# Fitting a minibinder to a WG repeat-containing protein

A surface that mixes exposed backbone, hydrophobic side chains and charged groups poses a chemical problem: a binder must cover the oily patches while replacing the hydrogen bonds that polar groups make with water. The target here, a WG repeat-containing protein, presents such a surface to a 63-residue minibinder. All structures and binding outcomes below are computed, and none is measured.

Target sequence: MDEETLNLLPCALETRHGATYVVARYLPKLFGGERGPLVARILPGSGWSYIDRSGKVVVRHVAIMDNYASEFHYGLVRVNQDGKWGLADQEGRLVVPPSYDGILDYQPGVGWKVCTGCRSKTDGEHSWFEGGDWITLDRRGRKIR

Starting binder: RRRLPQNLAAKQLRRLPGGRAEVTYYDFNGKERTATIPLARAEALIESDDETRAVRELERARR

In silico complex, binder last:
Amino acid sequence: MDEETLNLLPCALETRHGATYVVARYLPKLFGGERGPLVARILPGSGWSYIDRSGKVVVRHVAIMDNYASEFHYGLVRVNQDGKWGLADQEGRLVVPPSYDGILDYQPGVGWKVCTGCRSKTDGEHSWFEGGDWITLDRRGRKIR
Amino acid sequence: RRRLPQNLAAKQLRRLPGGRAEVTYYDFNGKERTATIPLARAEALIESDDETRAVRELERARR
């Protein structure tokens, strides 16, 4: 019943020196039309991830925004691991470790609004946060004092 | 010549009777899932570079 199975070339990941890479032969398909240093793709286990031009998986668990990978603002992108939100830089460092219950996308003139004790809601098309205690981080991910 | 799939979300396509296919894929969180859709759609999805639309269609079909 399943003799006509087509196994697709999997997202072949390899580990080199403790870092994970997409195999080199796939890179032209990822970067053939891309101008930026990073491209977003869905990867096994890590979901939306940013990959650099060498194939290195730089950021894992990129937060989903309307079924797309969240975008960088001022060199930071939202990540969500197991329901906790943080901010990672373009080198994959967790400037804000996954610790908040929600992070709104960067708001020009405002910053990163983050919450504890909030709950994520969705109507199937849009998502938002309700309740909780909110503070604002500056564009570099630091609490505004 | 052989072509690599255009997106990284699709893992396997299994042809079924009646012009259908079972697609094994990774959802938006990277979890392996299976959905059954028309074969022509499955073949189009593995050639699409729009991973979000492809995964969304498969998620819709899985429920």
């Amino acid at each position: 019943m399943d003799e006509e199975t087509l196994n697709l070339l999997p997202c072949a990941l390899e580990t080199r020196h403790g870092a994970t890479y997409v195999v080199a032969r796939y890179l032209p398909k990822l970067f053939g039309g891309e101008r930026g240093p990073l491209v977003a793709r869905i990867l096994p286990g890590s979901g939306w991830s940013y990959i650099d031009r060498s194939g290195k998986v730089v950021v894992r668990h990129v937060a989903i925004m309307d079924n797309y990978a969240s975008e960088f603002h001022y060199g930071l992108v939202r990540v969500n691991q197991d329901g906790k939100w943080g901010l990672a830089d373009q080198e994959g460092r967790l400037v804000v470790p996954p610790s908040y219950d929600g992070i709104l996308d960067y708001q020009p003139g405002v910053g990163w609004k983050v919450c504890t004790g909030c709950r994520s809601k969705t109507d199937g098309e849009h998502s938002w946060f309700e309740g909780g205690d909110w503070i604002t981080l500056d564009r570099r991910g630091r609490k505004i004092r | 010549r052989r072509r690599l799939p255009q997106n990284l979300a699709a893992k396997q396509l299994r042809r079924l009777p009646g012009g259908r296919a079972e697609v094994t894929y990774y959802d938006f969180n990277g979890k392996e899932r299976t959905a059954t859709i028309p074969l022509a759609r499955a073949e189009a999805l593995i050639e699409s570079d729009d991973e979000t639309r492809a995964v969304r269609e498969l998620e819709r079909a899985r429920r």

Initially, the binder's first strand pairs with target E4, L6 and L8, and the preceding loop lies against target L9, Y26 and K29. Binder Y26 and F28 cover target P44, I42 and W48, while the second helix meets target R41, I42, N67 and Y68. Each variant is compared with its parent, the best design so far, and mutations carry forward only where stated.

## The strand edge and the second helix

The first variant combines A10→G in the binder's opening loop with L13→V in its first strand, and is predicted to weaken binding. In the parent, A10 grazes target L8, and L13 makes a backbone hydrogen bond with target L6. The variant cannot be placed reliably. Glycine may loosen the approach to the strand, but neither mutation is tested alone.

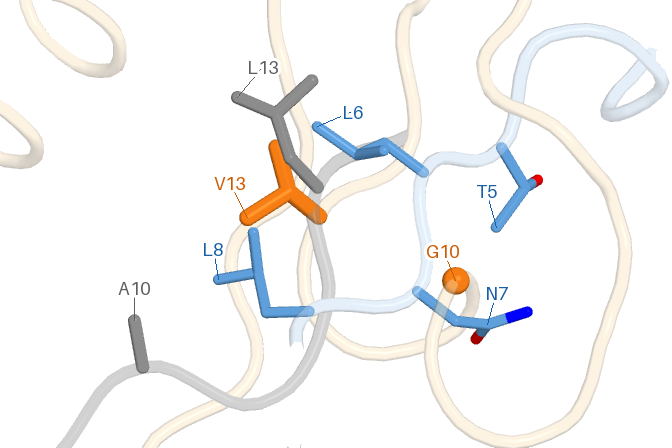
A10→G and L13→V are overlaid on the parent's pose near target L6 and L8, with old side chains gray, new ones orange and target residues blue. The close-ups each come from a single predicted structure, whose polar contacts are dashed; some don't hold up in repeat predictions, and the text doesn't count them.

In the second helix, E51→R with V55→F also lowers predicted binding. Parent E51 forms a salt bridge with target R41 and a hydrogen bond to the backbone of target I42, whose side chain meets binder V55. No dependable pose emerges, though an arginine facing another arginine plausibly replaces attraction with repulsion.

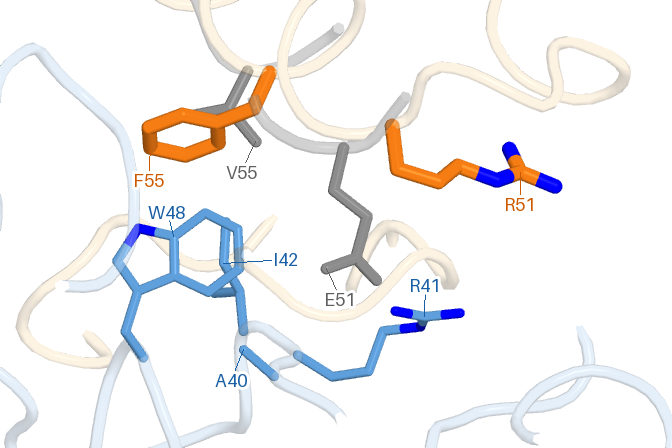
E51→R and V55→F are overlaid on the parent's pose beside target R41, I42 and W48.

Pairing L13→Y in the strand with T52→K in the second helix leaves predicted binding about the same. The tyrosine keeps the backbone bond to target L6 and adds packing against it. The lysine shifts a hydrogen bond from the backbone of target N67 to that of D66 and loses contact with target Y68. Gains and losses may cancel, and the parent stays.

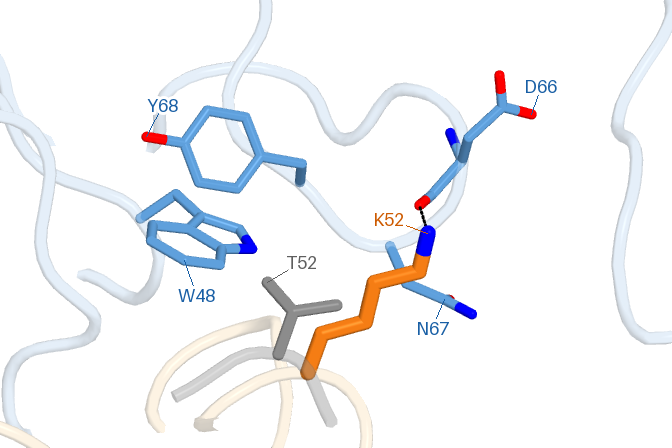
T52→K is shown with target D66, N67 and Y68.

## The opening loop and its hydrophobic surroundings

Q6→R in the opening loop, together with Y26→I in the second strand, is predicted to weaken binding. Parent Q6 only brushes target Y26 and K29, whereas binder Y26 rests against target P44. Aromatic rings stack well on proline, so losing the ring may matter, although the variant's pose is uncertain.

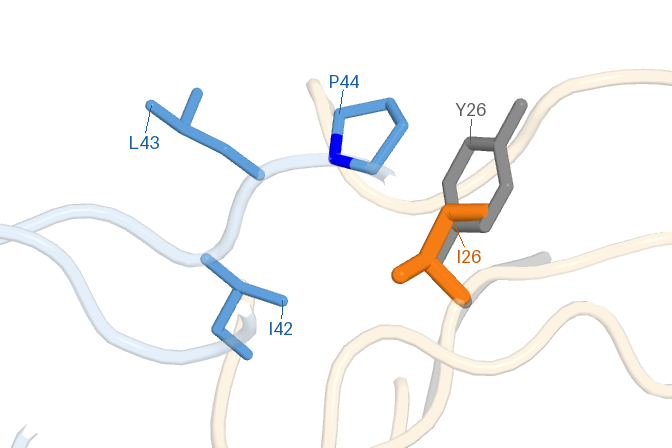
Binder Y26→I is shown with target I42, L43 and P44.

With L8→F in the loop and V55→L in the second helix, modelled binding weakens. Parent L8 lies against target Y26 and R41, and V55 against target I42. Both replacements are bulkier and may crowd these surfaces, but no reliable complex is available to confirm this.

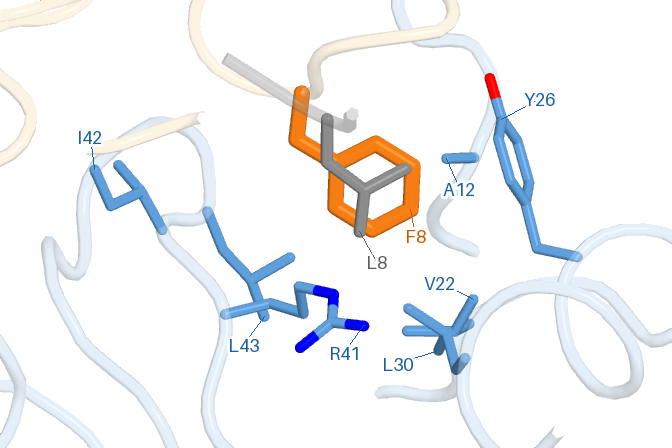
Binder L8→F is shown among target V22, Y26, L30 and R41.

The single mutation K11→Y, in the first strand, is predicted to weaken binding. The parent lysine pairs with target L8 through its backbone, and the variant has no well-defined placement. Tyrosine could make the same bond, so the contacts do not explain the loss.

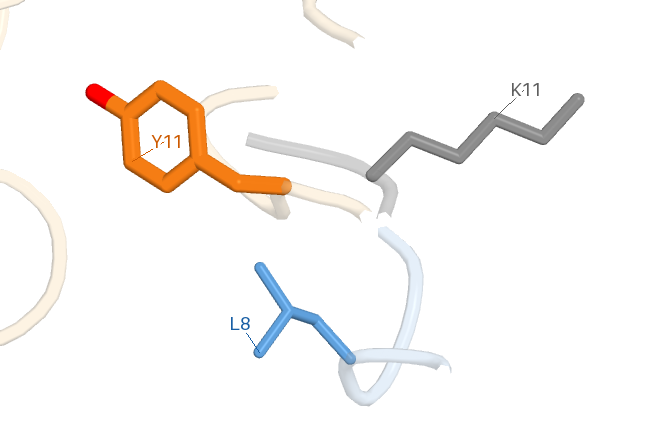
K11→Y is overlaid on the parent's pose beside target L8.

A9→I in the loop and R56→K in the second helix are together predicted to strengthen binding greatly. Alanine hardly reaches target I42, but isoleucine packs against it. Binder position 56 stays in slight contact with target N67. Elsewhere, binder L8 trades target R41 for L9, binder L4 gains target R25, and binder V55 leaves I42. Better burial of target I42 by the loop is the likely benefit, although the mutations are not separated. This variant becomes the parent.

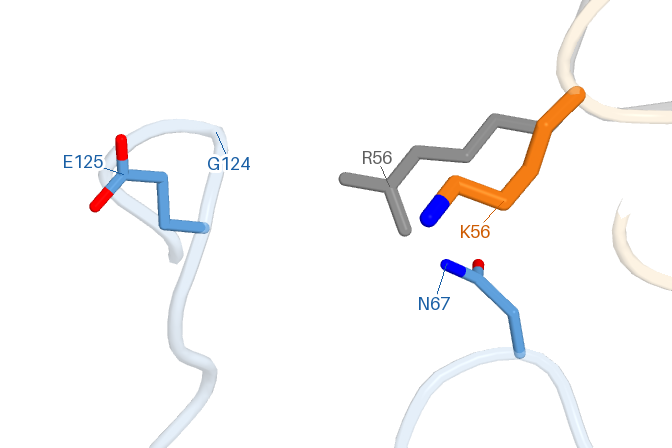
R56→K is shown with target N67, G124 and E125.

## Around target R41 and P44

Binder Y26→F in the second strand and G30→V in the third produce a large drop in predicted binding. In the parent, Y26 covers target P44 and G30 makes a backbone hydrogen bond with target G45. The variant's position is unresolved. Branched valine may not fit where glycine does, or the tyrosine hydroxyl may matter.

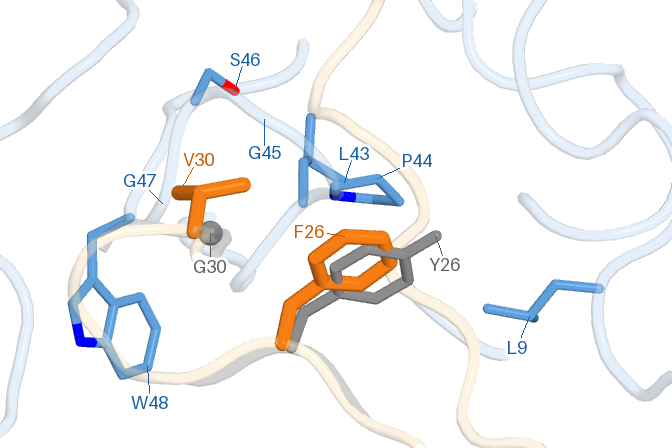
Binder Y26→F and G30→V are overlaid on the parent's pose near target P44 and G45.

E51→I, alone in the second helix, is predicted to weaken binding. Isoleucine preserves the packing against target R41, I42 and W48, but loses both the salt bridge to R41 and the hydrogen bond to the I42 backbone. The carboxylate therefore seems to supply something that hydrophobic contact cannot, consistent with the earlier arginine variant.

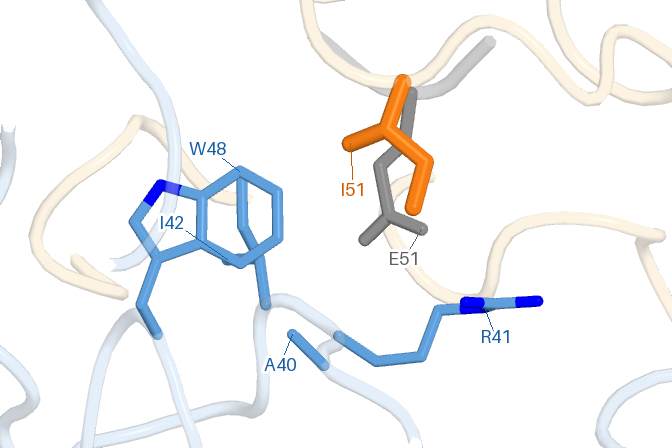
E51→I is shown with target R41, I42 and W48.

## The first strand and its neighbors

K11→R in the first strand reduces predicted binding. Both the positive charge and the backbone bond to target L8 survive, yet binder L8 loses its contacts with target L9, V22 and L30. Even a conservative change here may disturb the seating of the neighboring loop.

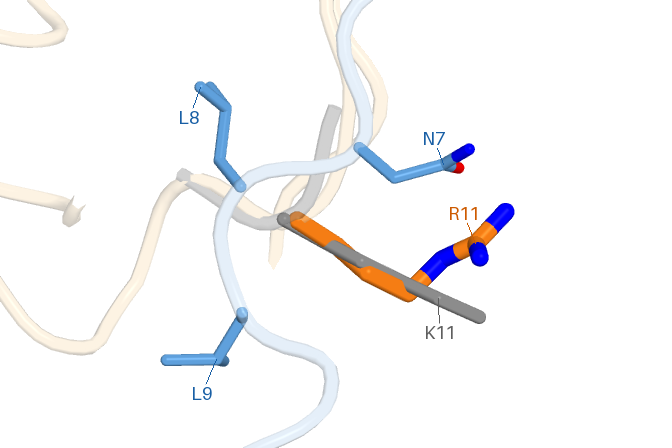
K11→R is shown with target N7, L8 and L9.

Further along the strand, R14→E is predicted to weaken binding. Either side chain only skims target E4 and T5. Binder L8 loses target V22 and L30, although binder P5 gains packing on target L8 and L9. One possible cause is the new negative charge near the acidic target E3 and E4, since repulsion needs no close contact.

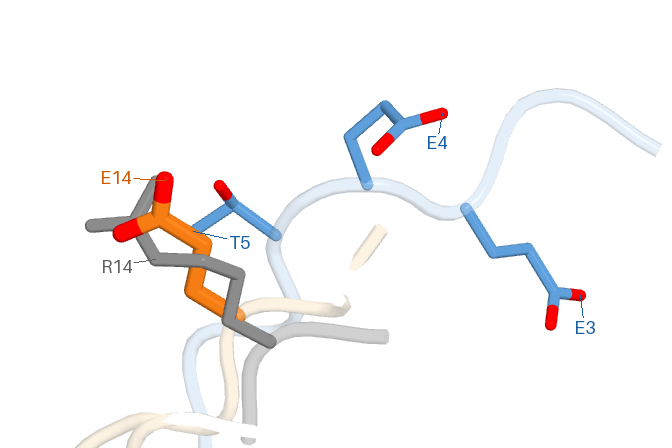
R14→E is shown with target E3, E4 and T5.

When the strand carries both K11→M and L13→M, predicted binding falls sharply. The parent residues make backbone bonds with target L8 and L6, respectively, and the variant has no trustworthy pose. Methionine retains the necessary backbone groups, so these contacts leave the result unexplained.

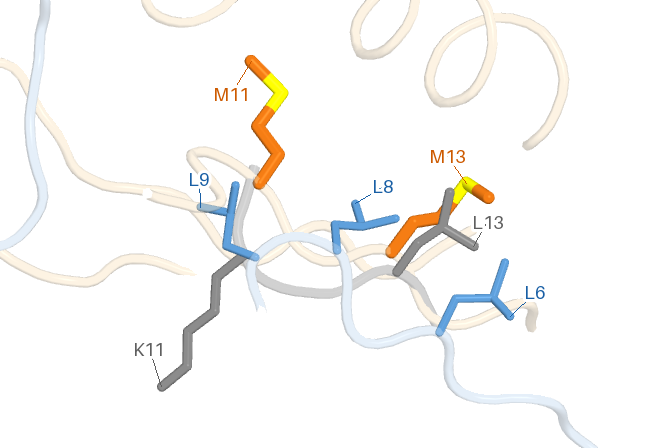
K11→M and L13→M are overlaid on the parent's pose beside target L6, L8 and L9.

N7→M in the opening loop with Y26→R in the second strand is predicted to weaken binding greatly. Parent N7 lightly touches target L9 and L30, while binder Y26 covers target P44. The new contacts cannot be assigned, but a flexible, charged arginine is plausibly a poor substitute for a ring against proline.

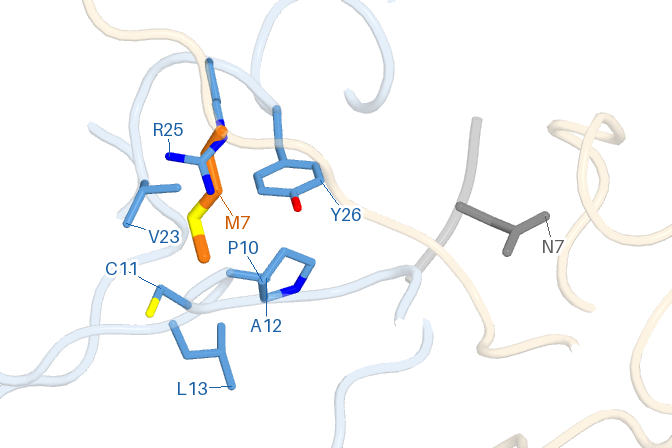
N7→M is overlaid on the parent's pose near target A12, R25 and Y26.

On its own, the strand mutation K11→L makes predicted binding much weaker. With no reliable placement, the fate of the backbone bond to target L8 is unknown. Aromatic, aliphatic and even other basic side chains all fare worse here, suggesting a preference for lysine that its direct contact does not explain.

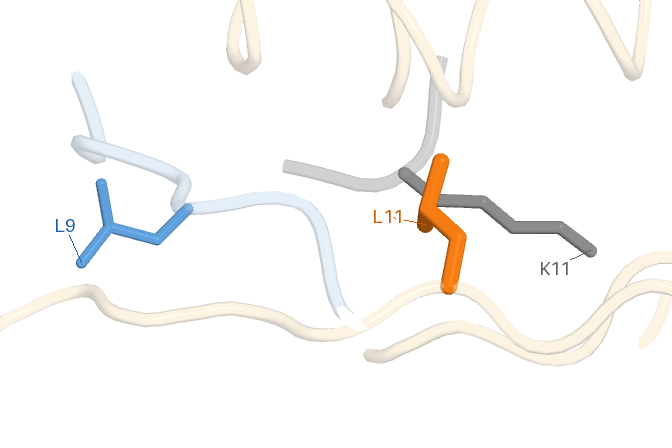
K11→L is shown with target L9.

## The helix against target N67 and Y68

T52→A in the second helix is predicted to strengthen binding greatly. Threonine touches target N67 and hydrogen-bonds to its backbone. Alanine gives up that bond but nestles against both N67 and Y68, and binder D50 gains a hydrogen bond to target Y68. The smaller side chain probably lets the helix seat more closely, so surrendering one bond can improve the whole contact. The mutation is carried into the new parent.

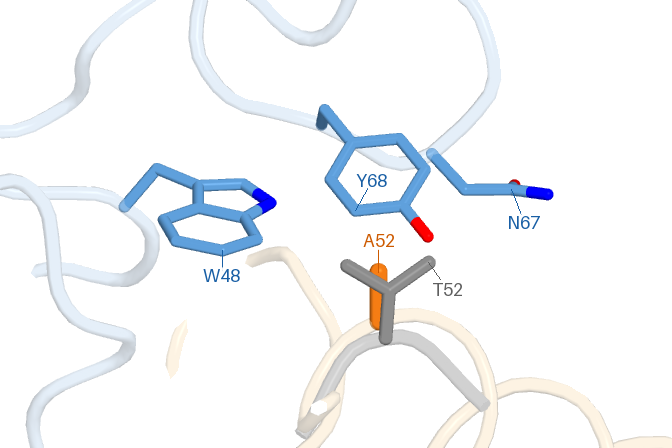
T52→A is shown with target W48, N67 and Y68.

## The strand's flank and the hydrophobic patches

R14→M in the first strand and Y26→L in the second bring a steep loss of predicted binding. Methionine remains marginal to target E4 and T5, and leucine still meets target P44. However, binder F28 loses target I42 and binder E51 loses its packing on target R41, while binder K56 gains a salt bridge to target E125. The tyrosine may help organize neighboring contacts, though losing the arginine could also contribute.

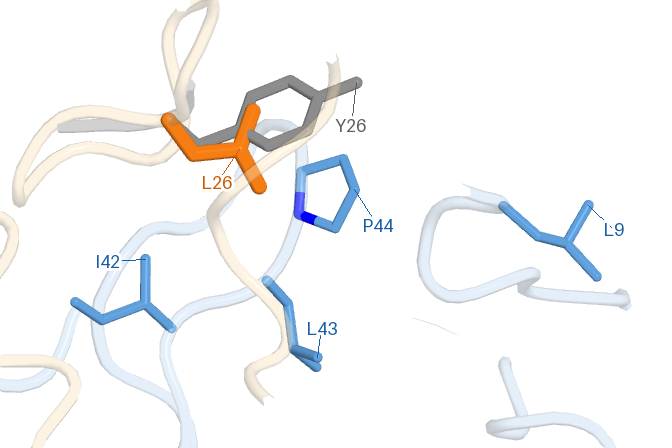
Binder Y26→L is shown with target I42, L43 and P44.

Combining L8→W in the loop with R14→N in the strand is predicted to weaken binding greatly. Leucine fits among target L9, V22, Y26 and L30, whereas tryptophan keeps only Y26 and reaches target L43. Asparagine gains a hydrogen bond to target T5, but binder R15 loses its salt bridge to target E4. As with phenylalanine earlier, the ring may be too large for this patch, though both appear in double mutants.

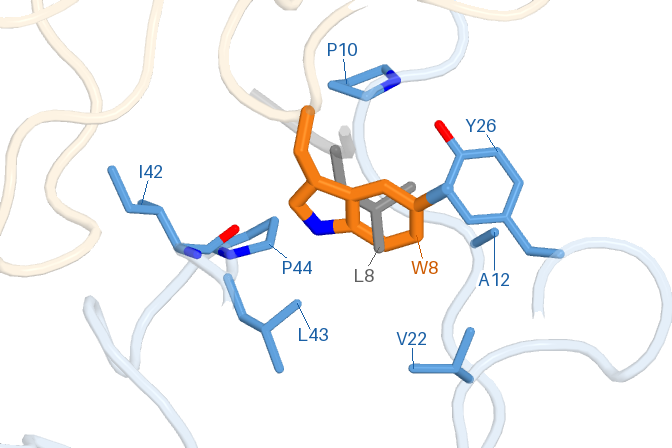
Binder L8→W is shown among target V22, Y26 and L43.

## What the target wants

The best design carries A9→I, T52→A and R56→K. It is predicted to bind far more strongly than the starting binder, with a confidently modelled interface.

Final binder: RRRLPQNLIAKQLRRLPGGRAEVTYYDFNGKERTATIPLARAEALIESDDEARAVKELERARR

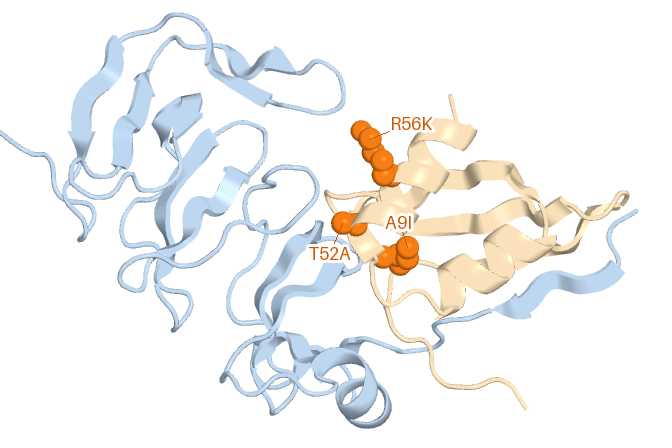
The final complex shows the target in pale blue and the binder in pale orange, with side chains that differ from the start as orange spheres.

The predictions favor backbone pairing in two places: binder K11, L13 and R15 with target L8, L6 and E4, and binder F28, N29 and G30 with target W48, G47 and G45. Hydrophobic contact comes from a binder leucine at 8 against target L9, V22, Y26 and L30, isoleucine at 9 against target I42, tyrosine at 26 over target P44, and phenylalanine at 28 against target I42, W48 and I64. On the second helix, they favor glutamate at 51 facing target R41 and a small alanine at 52 against target N67 and Y68.

Single mutations argue against replacing binder K11, removing the carboxylate at 51 or placing glutamate at 14. Less directly, paired mutations discourage aromatic bulk at binder position 8, valine at 30 and replacement of the tyrosine at 26.